Mutating a nanobody against a bacterial YkgJ family protein

The target is a bacterial YkgJ family cysteine cluster protein.

Target sequence: MDERLKDIVENLDSMKIGLDEPFKFHCMMCGKCCIHREDILLSPRDIYNMSKELGIKPEGLFERYCEVYIGPDSRVPIVRLKPRGSVKRCPLLKNRKCMVHKAKPTVCAMFPLGRCIVAVNPEEGLKDISKGQFQYIFNNPGCGDASETHTAREYLESFGIPVEDNFFLKWQQAVLDMGNFFRKIEKTVSNETMELIWRAAFIGLYLHYETEKDFMPQFDSNVKNFFDMLHSVFPEGGDKTVT

Starting nanobody, numbered sequentially rather than by an antibody scheme: QVQLVESGGGLVQPGGSLRLSCAASGSDFSDSVFGWYRQAPGKQRELVAHITSSGKTKYADSVKGRFTISRDNAKNTVYLQMNSLKPEDTAVYYCNELQPPYRDSSPNNFIVIDSWGQGTQVTVSS

Predicted structure:
């Protein structure tokens, strides 16, 4: 997983694609993107959308199809689709079709496109994710053919993905802030306390949604409530030893 | 707090040489990708060269064979050796540091954080 990401970052300038720049790709429904997958990571919005599509609660989606682990670098809970068997098969692949095709995870829907947030102001650096700009990339897939021509704008819109994705900005900011907080307090709290904090983040940020209500107001509330709780328990932002 | 400080710019005749330096502080230097960019008046900033954490290099076609990027992890410094300079190389040269995303990030939906220096002027004129 990290080797693919390292390669993308090292070649970013050659992979850049403008929103209206043409690229050629046509999915041949070969199923290759659904095997050898340990890296189908899910955002809270992905979990909400898939839960809604399948007509089940987020907790039920997680129990059946997902797993959570603590990122070795980020130190935050990461949710992924649970790889099955020796070939690491996506658990939502049935009869060569995706069970959640209309609501596939952002990672899957964007393929073969990628996206990152890049700092816009070189003098400030990027400490505030909301000031970053989206940079889209195209990397030649190992599948499909070149029979269709798209733009990144048209392709993303066809899957309902905003080209200016305010949720992604907010989520990446929350992940960054949470990771910084957790790395500090992990040094001072017991393992048992840290496990409780990680569990609270997982439940409160990934699972605590009603699919009958709009996602964004719930997400904003869940993030606020989680960080209010952290600051209440650790008033100095994790710099203070808690007894 | 990442800080990048460029030096080594100046006025040089066509065919001459300059060596730019970029001193980095407040970063995990050895894990970062560094680049030199340039911006001529009225033009957009363009990539000149970059060097990965493993030492792999890449150059713009216009400078290939004349410019060499290198890094010294012990000194936290990146260099651009510029030979056979031409008037079209006249620009402000900027050092850029690209911090990698967490290795546990999504492979196609992630953050890349960069930092920029203030720039150093290179002028090539007869």
């Amino acid at each position: 997983m990290d080797e693919r990401l390292k390669d993308i970052v090292e070649n970013l300038d050659s992979m850049k694609i403008g929103l209206d720049e043409p690229f050629k790709f046509h999915c041949m429904m070969c199923g290759k993107c659904c095997i050898h997958r340990e890296d189908i990571l899910l955002s809270p919005r992905d979990i909400y959308n898939m839960s809604k599509e399948l007509g089940i609660k987020p907790e039920g989606l997680f129990e059946r199809y997902c797993e959570v682990y603590i990122g070795p670098d980020s130190r935050v809970p990461i949710v992924r689709l649970k790889p099955r068997g020796s070939v690491k098969r996506c658990p939502l692949l049935k009869n060569r079709k995706c069970m959640v095709h209309k609501a596939k995870p952002t990672v899957c829907a964007m393929f073969p496109l990628g996206r990152c947030i890049v700092a816009v102001n070189p003098e400030e650096g990027l400490k505030d994710i909301s000031k970053g700009q989206f940079q889209y990339i195209f990397n030649n897939p190992g599948c499909g053919d070149a029979s269709e021509t798209h733009t990144a704008r048209e392709y993303l819109e066809s899957f309902g993905i905003p080209v200016e994705d305010n949720f992604f900005l907010k989520w990446q900011q929350a992940v960054l802030d949470m990771g910084n907080f957790f790395r500090k307090i992990e040094k001072t709290v017991s393992n048992e306390t840290m496990e409780l904090i990680w569990r609270a983040a997982f439940i409160g940020l990934y699972l605590h949604y009603e699919t009958e209500k709009d996602f964004m107001p719930q997400f904003d509330s869940n993030v606020k409530n989680f960080f209010d709780m952290l600051h209440s328990v650790f008033p100095e932002g994790g710099d203070k030893t808690v007894t | 707090q990442v800080q990048l400080v460029e030096s080594g710019g100046g006025l040089v005749q066509p065919g001459g040489s300059l060596r730019l330096s970029c001193a980095a502080s407040g970063s995990d230097f050895s894990d970062s990708v560094f680049g030199w960019y340039r911006q001529a008046p009225g033009k957009q900033r363009e990539l000149v060269a970059h060097i990965t954490s493993s030492g792999k290099t890449k150059y713009a076609d216009s400078v290939k064979g004349r410019f060499t990027i290198s890094r010294d992890n012990a000194k936290n410094t990146v260099y651009l050796q510029m030979n056979s300079l031409k008037p079209e190389d006249t620009a402000v040269y900027y050092c850029n540091e690209l911090q990698p995303p967490y290795r546990d990030s999504s492979p196609n939906n992630f953050i890349v954080i960069d930092s920029w220096g203030q720039g150093t002027q290179v002028t090539v004129s007869s």

All structures and outcomes here come from computational prediction, and none has been confirmed by experiment.

The first mutant carries T52->I in the binder's CDR2, and the predicted effect is neutral. Threonine and isoleucine both rest against target E10, and binder S53 picks up a hydrogen bond to target K6. A more hydrophobic side chain probably has little to offer next to a charged glutamate. The starting design remains the current lead.

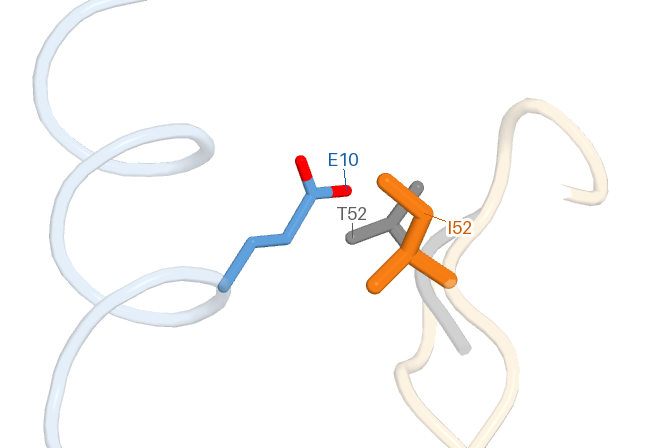
T52->I beside target E10, with the old side chain in gray, the new one in orange and the target in blue. In every panel, a dashed line is a polar contact in that particular model; a bond that most other predictions lack is treated as absent in the text.

In CDR3, I113->L leaves the modelled interface about as good as before. The isoleucine touches target L126, whereas the leucine leans on the neighbouring K127. The two side chains are alike in size and hydrophobicity, so this looks like an even trade along one target loop. The mutation is not kept.

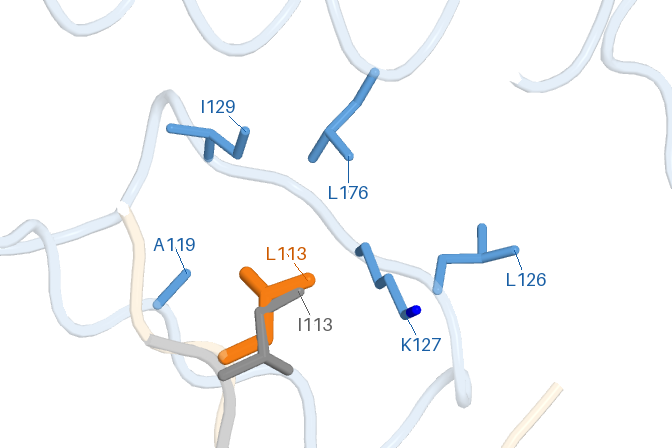
I113->L with target A119, L126, K127, I129 and L176.

The CDR3 mutant D104->I comes out about level with the current lead. The aspartate lies along target G71 to S74, hydrogen bonding to the backbone of D73 and S74 and to the S74 side chain. Isoleucine cannot make those bonds and instead meets target Q172 and V175. Binder Y102 and R103 lose contacts with target D73, while binder V33, P100 and I111 gain contacts elsewhere, which may compensate. D104 stays.

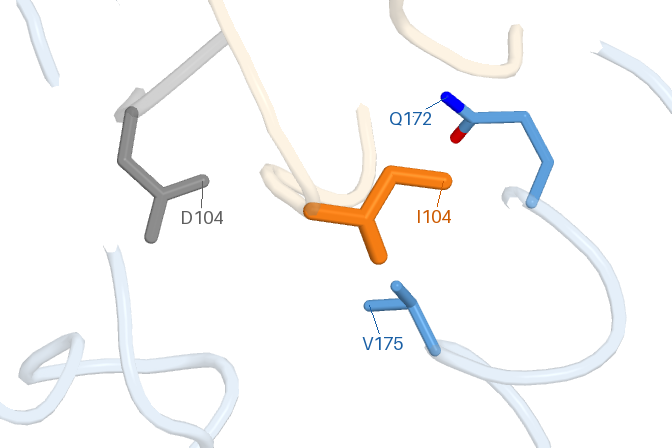
D104->I with target Q172 and V175, the old binder laid onto the new pose.

Pairing S53->G in CDR2 with D104->E in CDR3 makes no real difference to predicted binding. Binder S53 only grazes target K6 and E10, so glycine gives up little. The longer glutamate preserves the aspartate's hydrogen bonds and reaches target Y69 and I78, but its negative charge sits close to target D73. Repulsion may offset the added packing, although the two mutations cannot be judged separately. Neither is carried forward.

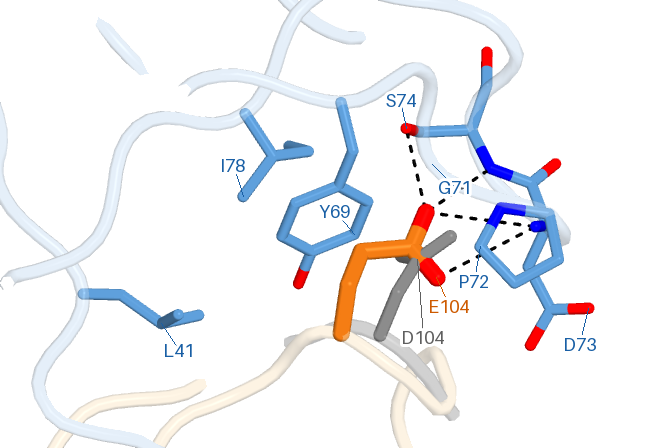
D104->E among target L41, Y69, G71 to S74 and I78.

With I111->R and D114->L together in CDR3, the modelled interface improves. Arginine keeps the isoleucine's contacts with target I117, I129 and Q172 and adds a hydrogen bond to Q172. Leucine, like the aspartate before it, sits against target V118, and its backbone now hydrogen bonds to the backbone of target A119 and N121. A hydrophobic side chain is a more natural neighbour for valine than a charged one, but this mutant alone cannot assign the credit. The double mutant becomes the current lead.

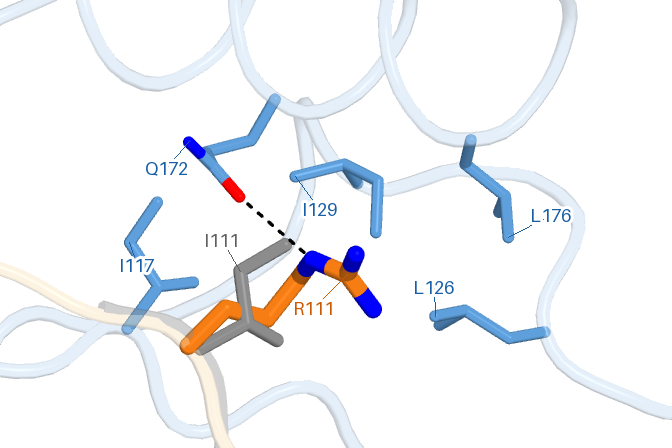
I111->R with target I117, L126, I129, Q172 and L176.

Adding P100->V in CDR3 gives a better predicted binder. The proline touches target M1 at the end of the chain, whereas valine settles against V9 in a target helix. Binder L98 also gains a contact with target L12, although binder P101 loses its contacts with target L5 and V9. Valine may fit this hydrophobic helical surface better, and removing the proline ring may let the loop adjust. V100 joins R111 and L114 in the current lead.

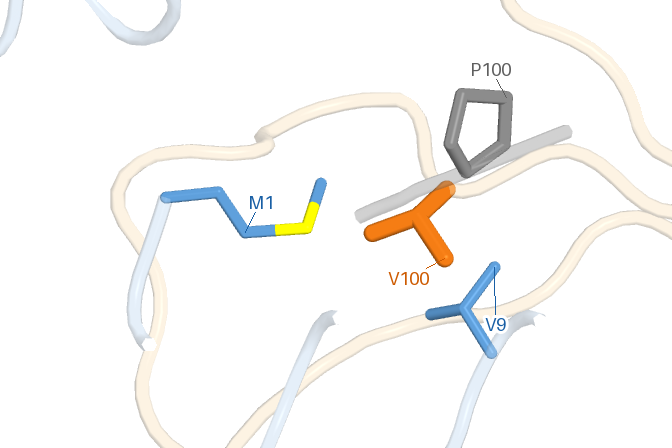
P100->V with target M1 and V9.

The CDR3 mutant F110->I is predicted to bind far worse. The phenylalanine lies among target L5, R115, C116 and I137, while its backbone pairs with target I117. Isoleucine keeps that pairing, adds backbone bonding to target R115 and touches target L5, I8 and C116, but it no longer reaches I137. Nearby, binder N108 loses target T106 and M110. The likely lesson is that a smaller, branched side chain cannot fill the space of the aromatic ring. F110 is retained.

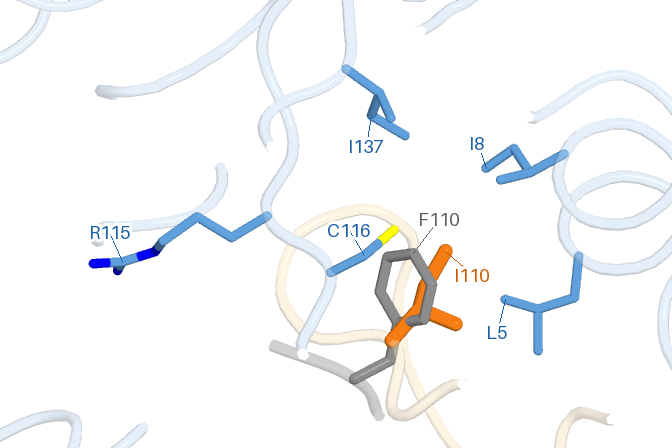
F110->I with target L5, I8, R115, C116 and I137.

At the same position, F110->N makes the modelled interface deteriorate sharply. Asparagine preserves the backbone pairing with target I117 but none of the ring's packing, and binder R103, S106 and P107 lose contacts too. Since both a hydrophobic and a polar replacement fare so poorly, the size and shape of phenylalanine seem to matter beyond hydrophobicity alone. The current lead is unchanged.

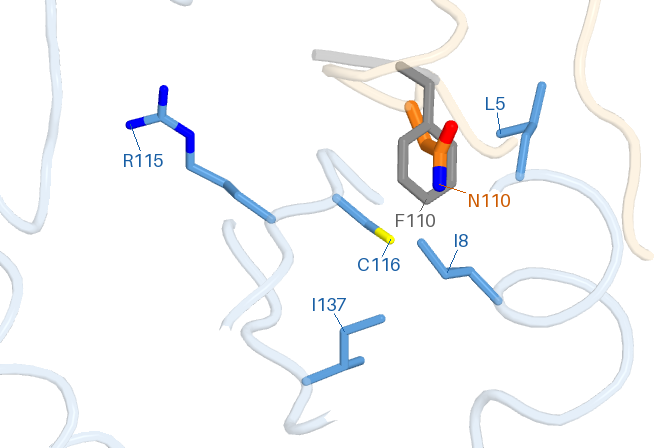
F110->N with target L5, I8, R115, C116 and I137.

For Y102->L in CDR3, the predicted effect is negative. Tyrosine lies against target S74 and R183 and hydrogen bonds to R183. Leucine touches target D73 and S74 but has no contact with the arginine. It is shorter and lacks a hydroxyl, so the lost link to R183 is a plausible cause, although binder L98 and V100 also change partners. The current lead keeps Y102.

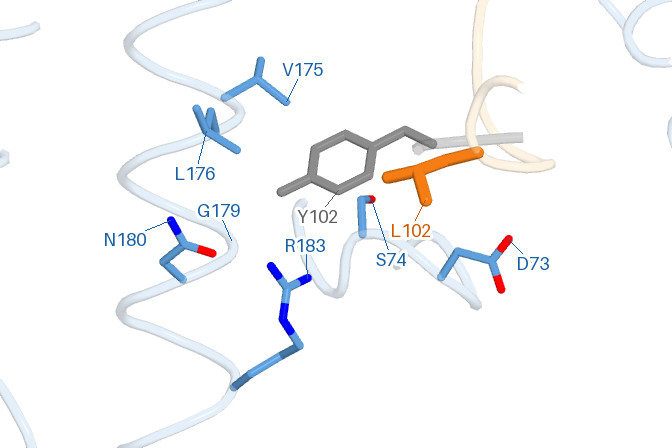
Y102->L with target D73, S74, L176, R183 and nearby residues.

The mutation R111->I restores the starting residue at this CDR3 position, and the mutant is superior by the score. In the current lead, arginine hydrogen bonds to target Q172 and touches L176. Isoleucine instead makes a hydrophobic contact with target I129, while binder P101 gains target L126 and binder Y102 gains target L176. The arginine's hydrogen bond may not repay the cost of holding a charge among hydrophobic residues. This also suggests that D114->L drove the earlier joint gain, though V100 has since changed the context. The current lead now has I111, with V100 and L114 retained.

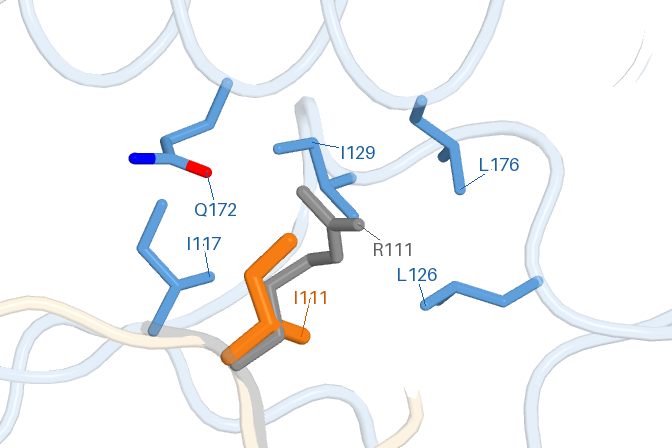
R111->I with target I117, L126, I129, Q172 and L176.

A mutant with R103->G in CDR3 is a poorer predicted binder. Arginine touches target M1 and forms a salt bridge with target D73. Glycine keeps the hydrogen bond from its backbone to D73 and adds one to the backbone of target D2, but it has no side chain to pair with the acid. The missing salt bridge probably explains the decline, perhaps along with a more flexible loop. R103 stays.

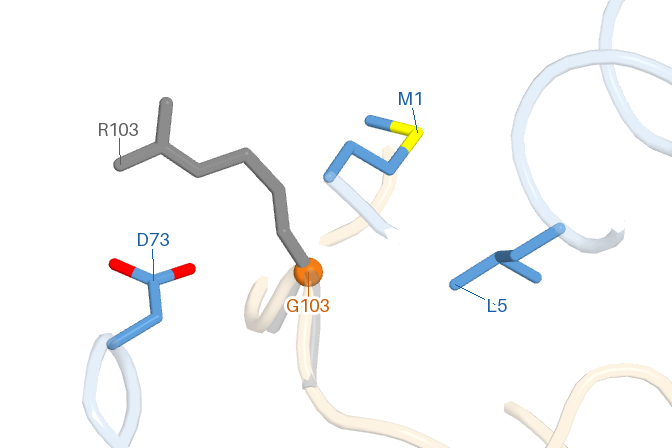
R103->G with target M1, L5 and D73.

The CDR3 double mutant with Y102->E and L114->I is inferior by the score. Glutamate forms a salt bridge with target R183 and still touches L176, but it loses the tyrosine's packing against target S74 and R183. The backbone of binder R103 also loses its hydrogen bond to target D73. Isoleucine at 114 reproduces the leucine's contacts. Suspicion therefore falls on losing the tyrosine, in keeping with Y102->L, though neither mutation is tested alone. Both are dropped.

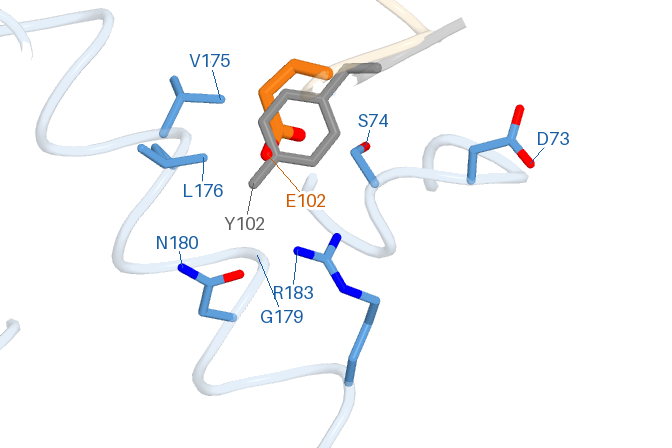
Y102->E with target D73, S74, L176, R183 and nearby residues.

With V112->L in CDR3, the nanobody is predicted to bind worse. Both residues pair through their backbones with target I117 and A119, and the larger leucine also reaches target V9 and C116. Meanwhile binder V100 shifts from target V9 to L5, binder P101 loses target L126, and binder I113 loses target P122. The extra bulk seems to win contacts at its neighbours' expense, and V112 is kept.

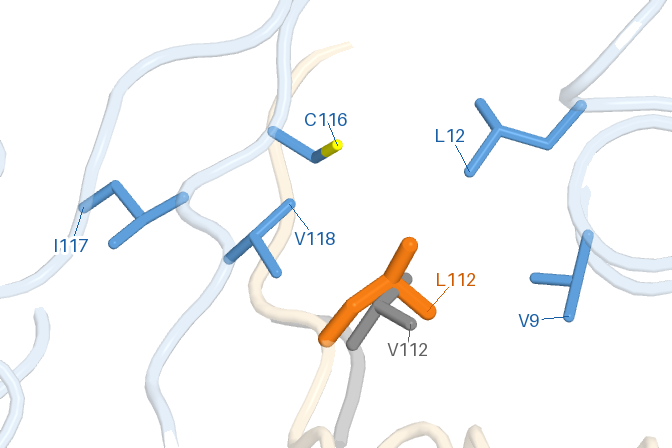
V112->L with target V9, L12, C116, I117 and V118.

At the end of CDR3, S115->N has essentially no predicted effect. Serine only brushes target N121, and asparagine is just as lightly in touch with target N121 and P122. This position appears to lie at the rim, where exchanging small polar residues matters little. The current lead stands.

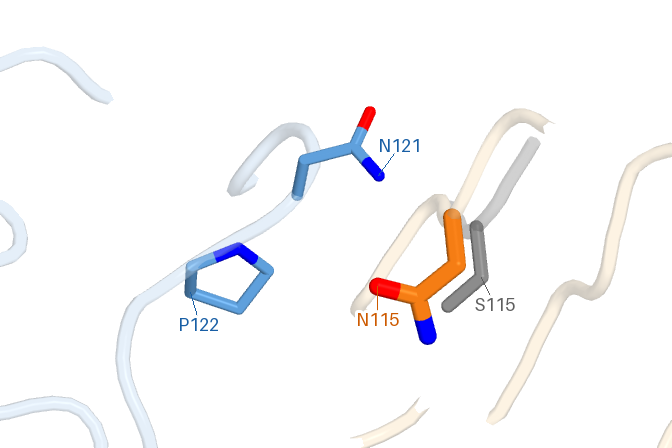
S115->N with target N121 and P122.

The best design overall is the lead obtained after R111->I, which differs from the start only by P100->V and D114->L. It is predicted to bind far better than the starting nanobody, with moderate confidence in its modelled interface.

Final sequence: QVQLVESGGGLVQPGGSLRLSCAASGSDFSDSVFGWYRQAPGKQRELVAHITSSGKTKYADSVKGRFTISRDNAKNTVYLQMNSLKPEDTAVYYCNELQVPYRDSSPNNFIVILSWGQGTQVTVSS

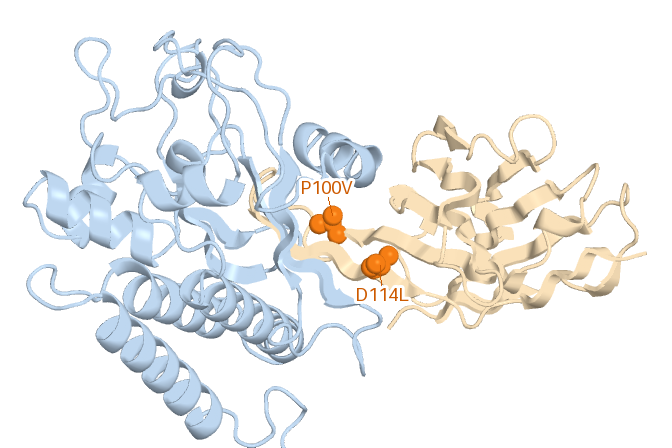
The whole final complex, with the target in pale blue, the binder in pale orange and the side chains changed by P100->V and D114->L as orange spheres.

The predictions favor a binder whose CDR3 runs along the target strand from R115 to A119 and on to N121, with backbone hydrogen bonds from binder positions 108, 110, 112 and 114. Along this stretch they prefer hydrophobic side chains of the appropriate size. Phenylalanine at 110, against target L5, I8, V9 and C116, is the costliest to replace. Isoleucine suits 111 beside target I129, a compact valine suits 112, and leucine appears to suit 114 against target V118. Valine at binder position 100 adds hydrophobic contact with target V9.

On the polar side of the site, the predictions favor tyrosine at binder position 102, spanning target S74 and R183, and arginine at 103, paired with target D73. Binder positions 52, 53, 104, 113 and 115 tolerate the substitutions tried without benefiting from them. The changes to avoid are removing the aromatic ring at 110 or 102, stripping the side chain from 103, enlarging 112 to leucine and, at least alongside V100, placing arginine at 111.